The binder covers two neighbouring features of the AP complex subunit sigma from Lygus hesperus: one face of a helix, and a loop that runs into a β-strand. It is a nanobody of 125 residues. All structures and outcomes here are computed, with each verdict resting on how a model rates its predicted interface and none on an experiment.

Target sequence: MIHFLFIINKHGKIRFTKYYRHKSLTQRRVIEHDVFRNCLAKQHLCMYYDEQLQYRVVYQKFASLFLVIGGDHTIDTFATIGFLHLFVRILSAYFSSVCELDLIYNIHIVHIILDEMLVNG

Starting nanobody: DVQLVESGGGSVQAGGSLRLSCAASGKTSGILSMGWFRQAPGKEREGVAAGSFRSGSTYYADSVKGRFTVSLDNAENTVYLQMNSLKPEDTALYYCAALVAPGGLRYQSDFYIYWGQGTQVTVSS

Predicted complex (target, then binder):
Amino acid sequence: MIHFLFIINKHGKIRFTKYYRHKSLTQRRVIEHDVFRNCLAKQHLCMYYDEQLQYRVVYQKFASLFLVIGGDHTIDTFATIGFLHLFVRILSAYFSSVCELDLIYNIHIVHIILDEMLVNG
Amino acid sequence: DVQLVESGGGSVQAGGSLRLSCAASGKTSGILSMGWFRQAPGKEREGVAAGSFRSGSTYYADSVKGRFTVSLDNAENTVYLQMNSLKPEDTALYYCAALVAPGGLRYQSDFYIYWGQGTQVTVSS
């Protein structure tokens, strides 16, 4: 099951977060820091596992943004990558092109689109 | 590293069929699944179909269900896409993708994705 979805810029600034499962503030900070570090780690890397918090992180780079989904061991990596590409296509159709400023100024619309695509993870 | 070579693209009239293939070479022992994405001009890439070598499971984008069939050849590390009842909206550059776990099939292993260069499919009305 999906536990969270992030959008992060190339400098590590998180521009969108959605949590579908309870995470304490401390857990959220650890997750967010680790995700940023790993998004830049290795060429072709698309999924890593965090043993401490027991989650999988699947991510893809889209221009200057990283789109990131984290969840339990039951998530399918290839299908999750397909979902991330679909999400960007829908955002791109709505905003004409997806850029960091569109996300910042239209966060409510991003939440609405995501809620139509995912129900409780 | 894994290298992916697509073939079978071309031009066809609406309602026609094409069969794409993609063969993986290089360090192929860790390949878990292969699939197809596509990108139309001016649009973002979208997932089309994929299959798992381990489980045999497949999945399809809603826009292609019932028209496209993905199949796998374990022995040749090859994925196919049979595309029937083609529409102008299917016109795109079709990319093969391979999901690889070099450390094996453990759920804790890092996974890597590799992409082919793409093969053009053009469907005219």

Residues are numbered sequentially along each chain, without an antibody numbering scheme. On the target's helix, Phe78 is surrounded by the binder's Ser33, Phe37, Ala50, Ala97 and Leu99. Further along, the target's His85 and Arg89 meet the binder's framework. The binder's CDR3 loop lies along the target's loop and strand, from Lys42 to Tyr49, and forms backbone hydrogen bonds with them.

## Trial 1: Gln108Lys

Swapping Gln108 in CDR3 for lysine lowers predicted affinity. The glutamine rests against the target's Tyr49, whereas the lysine variant cannot be placed on the target with confidence. A neutral amide may suit this aromatic neighbour better than a longer, charged side chain, although that one contact does not explain the loss. The starting sequence remains the best design so far.

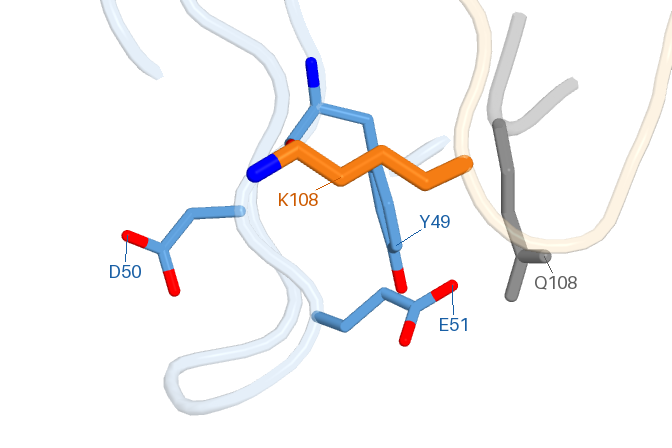
Gln108Lys, with the variant laid onto the earlier pose, shows the old side chain in gray, the new one in orange and the target's Tyr49, Asp50 and Glu51 in blue. Dashes in these pictures mark polar contacts in a single prediction; the text counts only contacts that most of the models share.

## Trial 2: Gly35Met and Phe111Met

With Gly35Met in CDR1 and Phe111Met in CDR3, the nanobody is less likely to bind, by the model. Gly35 only grazes the target's Phe78. Phe111 lies against the target's Met47 and Thr77, while its backbone hydrogen-bonds to those of Cys46 and Met47. The double variant has no reliable pose. A methionine in place of glycine could crowd Phe78, and a flexible one at 111 could fit less snugly, but the two effects cannot be separated. Neither swap is kept.

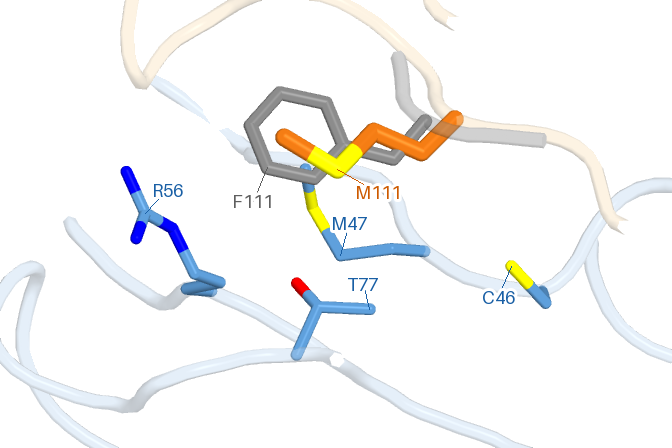
Phe111Met is shown with the target's Cys46, Met47, Arg56 and Thr77.

## Trial 3: Leu99Glu

The CDR3 swap Leu99Glu is predicted to be strongly deleterious. Leu99 sits against the target's Thr77 and Phe78, and with glutamate the model no longer settles on a binding mode. The likely reason is that a carboxylate is costly to strip of water and gains little from a phenyl ring, against which leucine packs well. Leucine stays.

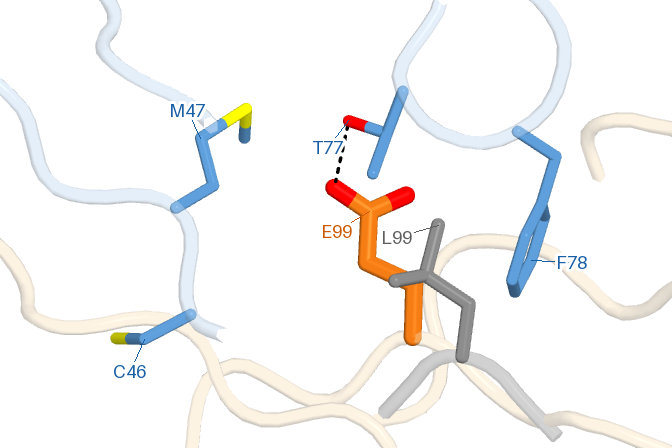
Leu99Glu is shown with the target's Cys46, Met47, Thr77 and Phe78.

## Trial 4: Tyr112Leu

Predicted affinity falls sharply when Tyr112 in CDR3 becomes leucine. The tyrosine spans Lys42, His44 and Leu45 in the target's loop, and the variant's position on the target is uncertain. Leucine is hydrophobic but lacks the flat ring, the reach and the hydroxyl, which suggests that this loop needs more than a nonpolar partner. The swap is dropped.

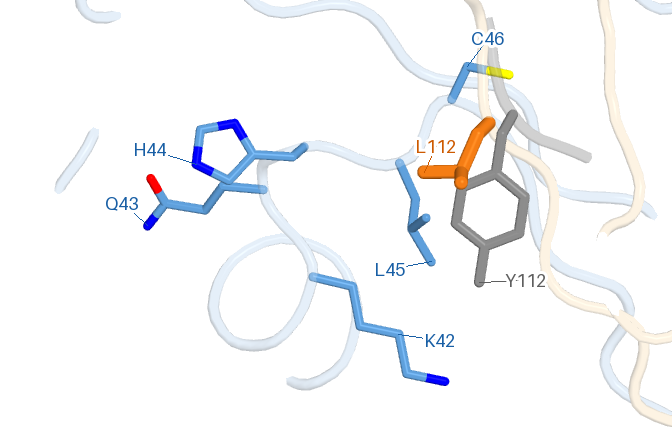
Tyr112Leu is shown beside target residues Lys42 to Cys46.

## Trial 5: Phe111Leu

Phe111Leu outperforms the best design so far in silico. Leucine keeps the phenylalanine's contacts: it packs against the target's Met47 and Thr77, and the backbone bonds to Cys46 and Met47 persist. Elsewhere, the binder's Phe37 loses touch with the target's Gly82. The contacts therefore do not account for the gain, though a compact, branched side chain may fit more easily between strand and helix. Leu111 is carried forward.

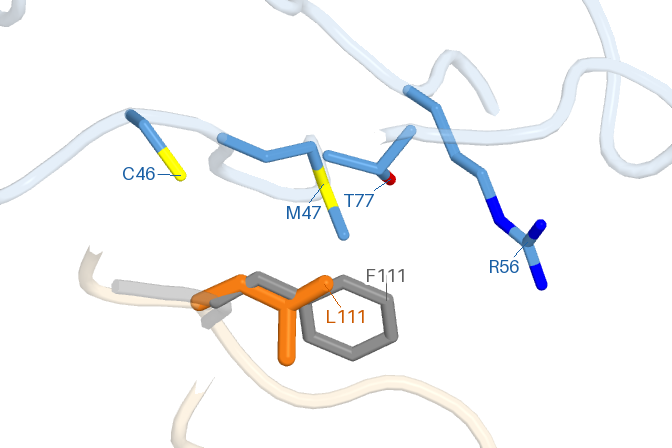
Phe111Leu is shown with the target's Cys46, Met47, Arg56 and Thr77.

## Trial 6: Ala50Phe and Ile113Gln

Combining Ala50Phe in CDR2 with Ile113Gln in CDR3 gives a much lower predicted affinity. Ala50 touches the target's Phe78. Ile113 lies against the target's Cys46 and makes backbone hydrogen bonds with His44. No dependable complex is modelled after the swaps. A phenyl ring may be too large for the alanine's place, and glutamine puts a polar group into a nonpolar contact. This trial alone cannot divide the blame, and both swaps are discarded.

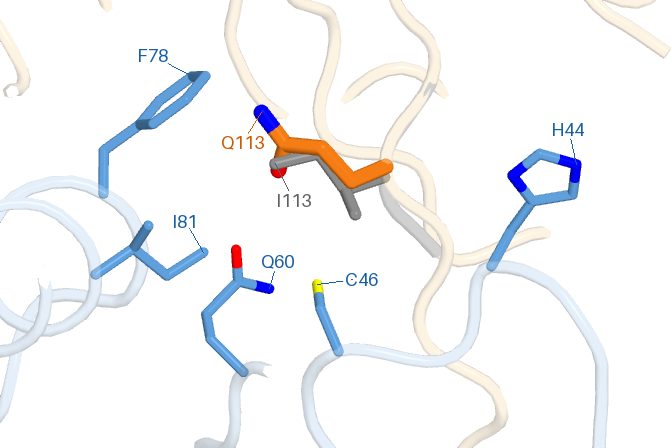
Ile113Gln, with the variant laid onto the earlier pose, is shown with the target's His44, Cys46, Gln60, Phe78 and Ile81.

## Trial 7: Met34Tyr and Tyr112Trp

Met34Tyr in CDR1, together with Tyr112Trp, makes the nanobody far less likely to bind, by the model. Met34 has only marginal contact with the target's Phe78, while Tyr112 covers Lys42, His44 and Leu45. The variant is not confidently docked. Tryptophan is aromatic but may be too broad for the loop. Position 34 usually points into a nanobody's core, so a tyrosine there could also disturb the fold. Either could be responsible, and neither is kept.

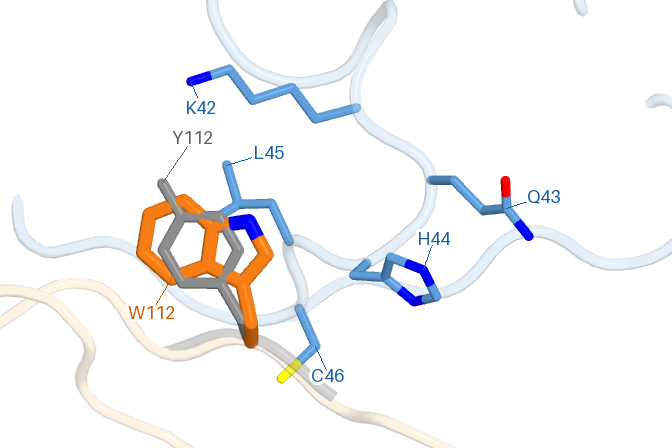
Tyr112Trp is shown beside target residues Lys42 to Cys46.

## Trial 8: Leu99Phe and Tyr112Asn

The pair Leu99Phe and Tyr112Asn underperforms by a wide margin in silico. It alters the binder's contact with the target's Thr77 and Phe78 as well as its cover over the target's loop, and no trustworthy pose results. Phenylalanine adds bulk at the first site, while asparagine removes much of the surface at the second. Their separate costs cannot be read from this pair, and the best design so far is unchanged.

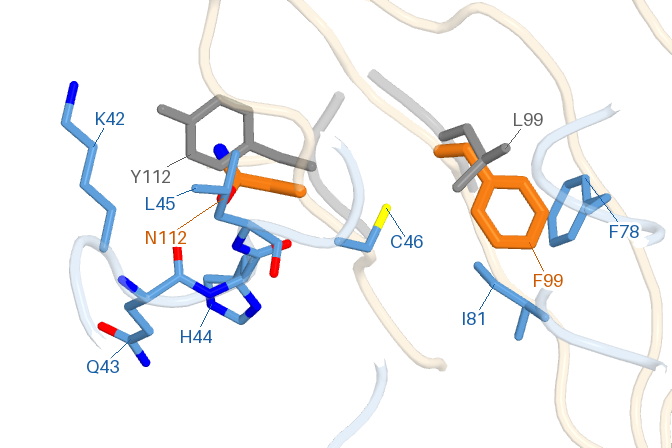
Leu99Phe and Tyr112Asn, with the variant laid onto the earlier pose, are shown with the target's Lys42 to Cys46, Phe78 and Ile81.

## Trial 9: Ile113Gln

On its own, Ile113Gln causes a steep fall in predicted affinity. The model again cannot place the binder, so this swap does great harm without Ala50Phe. Glutamine could in principle make the same backbone bonds to the target's His44, which points to the side chain. Isoleucine offers Cys46 a nonpolar surface, and its β-branching favors an extended backbone. Isoleucine is retained.

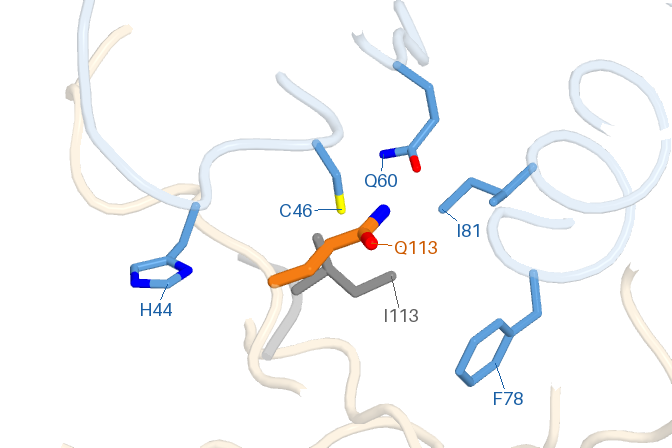
Ile113Gln, with the variant laid onto the earlier pose, is shown among the target's His44, Cys46, Gln60, Phe78 and Ile81.

## Trial 10: Tyr59Arg and Asp110Lys

With Tyr59Arg in CDR2 and Asp110Lys in CDR3, predicted affinity is much higher. Arg59 rests on the target's Ala79, as the tyrosine does. Lys110 keeps the aspartate's contact with the target's Leu45, but gives up its packing on Tyr48 and its hydrogen bond to the Tyr49 backbone.

Nearby, the binder's Ser109 gains a backbone-to-backbone bond with Tyr49, while Gln108 loses contact with that residue. On the helix, the binder's Phe37 regains Gly82 and its Glu46 forms a salt bridge with Arg89, as in the starting design, but its Arg45 loses a backbone bond to His85.

Neither new side chain makes a salt bridge, so the benefit may come from a small resettling that extends the pairing along the target's strand. The gain belongs to the two swaps jointly, and both are carried forward with Leu111.

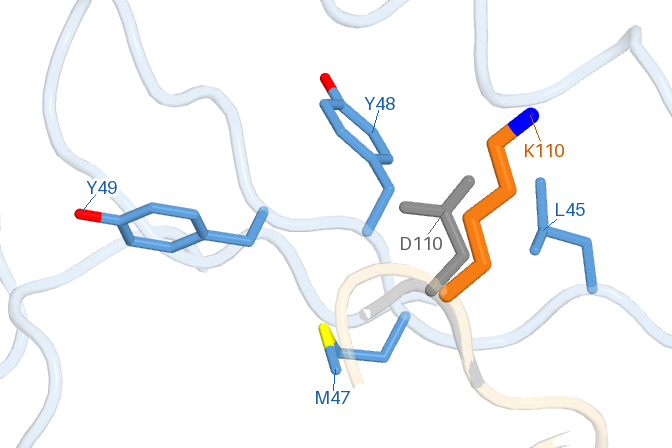
Asp110Lys is shown with the target's Leu45, Met47, Tyr48 and Tyr49.

## Trial 11: Ile113Pro

Proline in place of Ile113 is predicted to be highly deleterious. In the best design so far, the isoleucine touches the target's Cys46, Phe78 and Ile81 and bonds to His44 through its backbone. The proline variant yields no credible complex. Proline has no backbone NH to donate and too little reach to link strand and helix. Together with the glutamine result, this suggests a need for both nonpolar bulk and an extended backbone. The swap is rejected.

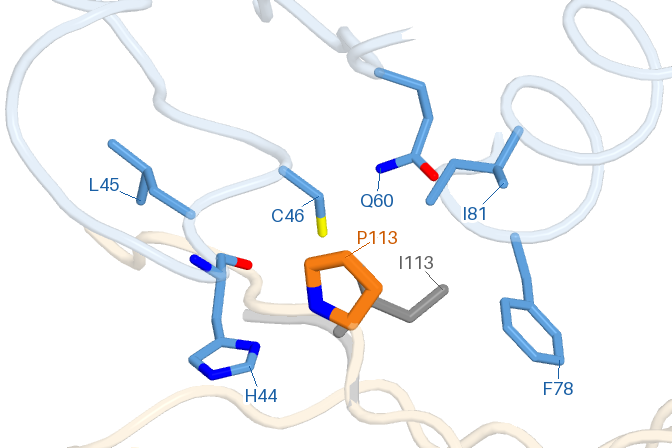
Ile113Pro, with the variant laid onto the earlier pose, is shown with the target's His44, Leu45, Cys46, Gln60, Phe78 and Ile81.

## Trial 12: Tyr112Pro

Predicted affinity drops heavily with Tyr112Pro. The tyrosine now lies against the target's His44 and Leu45, and without it the binding mode is unresolved. Like leucine, proline removes the aromatic ring. It may also distort the backbone between the binder's Leu111 and Ile113, both of which hydrogen-bond to the target. Tyrosine stays.

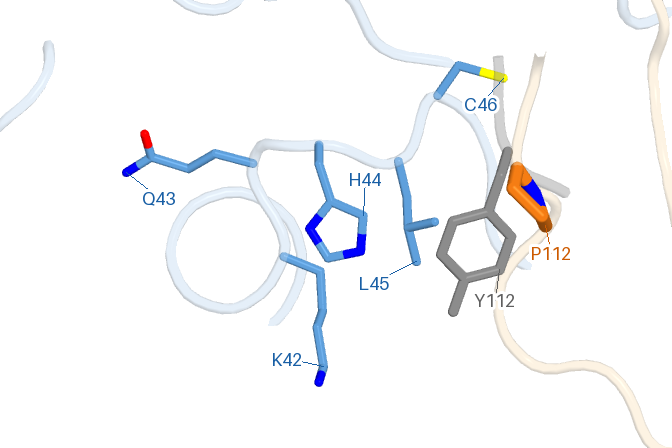
Tyr112Pro is shown beside target residues Lys42 to Cys46.

## Trial 13: Leu99Ala and Tyr112Gln

A variant carrying Leu99Ala and Tyr112Gln is much less likely to bind, by the model. Alanine probably leaves a gap at the target's Thr77 and Phe78, and glutamine offers no ring to His44 and Leu45. With no reliable structure and two changes at once, these explanations remain tentative. Neither swap is adopted.

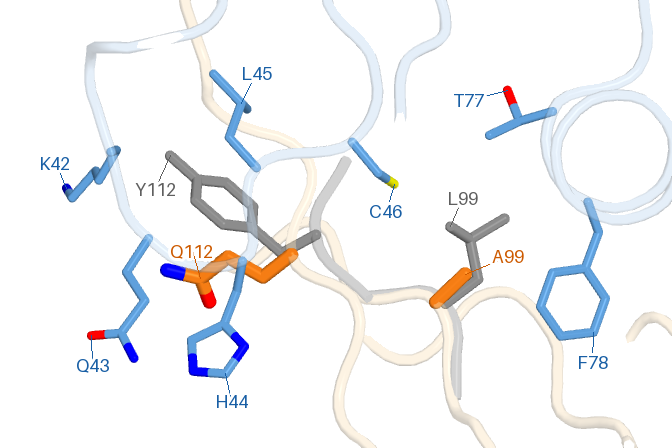
Leu99Ala and Tyr112Gln, with the variant laid onto the earlier pose, are shown with the target's Lys42 to Cys46, Thr77 and Phe78.

## Trial 14: Arg59Tyr

Arg59Tyr, which restores the starting residue, lowers predicted affinity. Both side chains touch the target's Ala79, but with tyrosine three other contacts with the helix disappear: the binder's Phe37 with Gly82, Ile113 with Ile81, and Trp115 with His85. This isolates a contribution from Arg59 when Lys110 is present, perhaps through the way the nanobody seats on the helix. The decline is smaller than the gain from the pair, which hints that Lys110 also helps. Arg59 is kept.

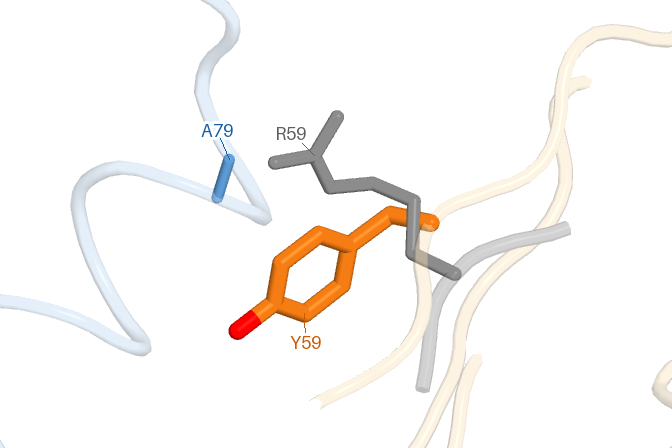
Arg59Tyr is shown with the target's Ala79.

## Trial 15: Tyr112Asn

As a single swap, Tyr112Asn severely underperforms in silico. The tyrosine's packing against the target's His44 and Leu45 gives way to a complex that the model cannot define. Asparagine is thus damaging without Leu99Phe, presumably because a short amide cannot cover the loop as the ring does. The swap is not kept.

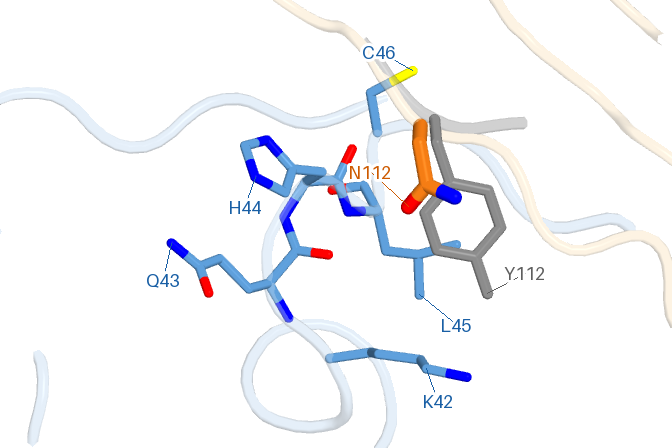
Tyr112Asn is shown beside target residues Lys42 to Cys46.

## The resulting design and the target's preferences

The best design overall comes from trial 10 and carries Tyr59Arg, Asp110Lys and Phe111Leu. Its predicted affinity is far higher than that of the starting nanobody, and its interface is modelled with confidence.

Final nanobody: DVQLVESGGGSVQAGGSLRLSCAASGKTSGILSMGWFRQAPGKEREGVAAGSFRSGSTRYADSVKGRFTVSLDNAENTVYLQMNSLKPEDTALYYCAALVAPGGLRYQSKLYIYWGQGTQVTVSS

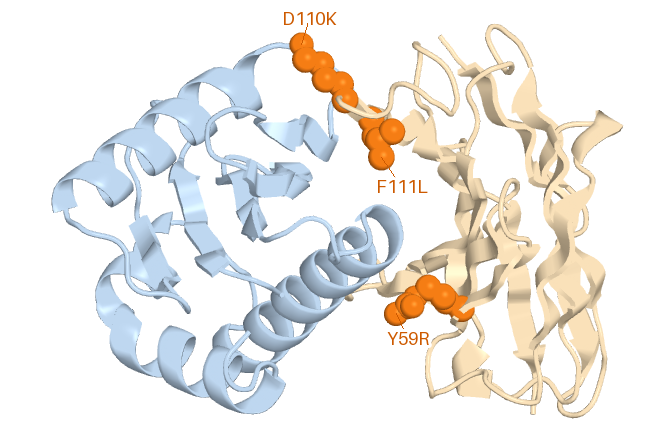
The whole final complex is shown with the target in pale blue, the binder in pale orange and the side chains that differ from the start as orange spheres.

The predictions favor a CDR3 that pairs with the target's loop and strand through the backbones of binder residues 109, 111 and 113. Along this stretch they prefer leucine to phenylalanine at 111, against the target's Met47 and Thr77. They favor tyrosine at 112, over His44 and Leu45, and nonpolar isoleucine at 113, between Cys46, Phe78 and Ile81.

On the helix, the predictions favor leucine at binder position 99, next to the target's Phe78, and arginine at 59, next to Ala79, in combination with lysine at 110. The binder's Phe37 and the salt bridge from its Glu46 to the target's Arg89 also support the modelled interface, though neither residue is varied.

The swaps to avoid, by the model, are glutamate at 99, lysine at 108, leucine, asparagine or proline at 112, and glutamine or proline at 113. Larger side chains at 34, 35 and 50, around the target's Phe78, appear only in unfavorable pairs, so the case against them is weaker.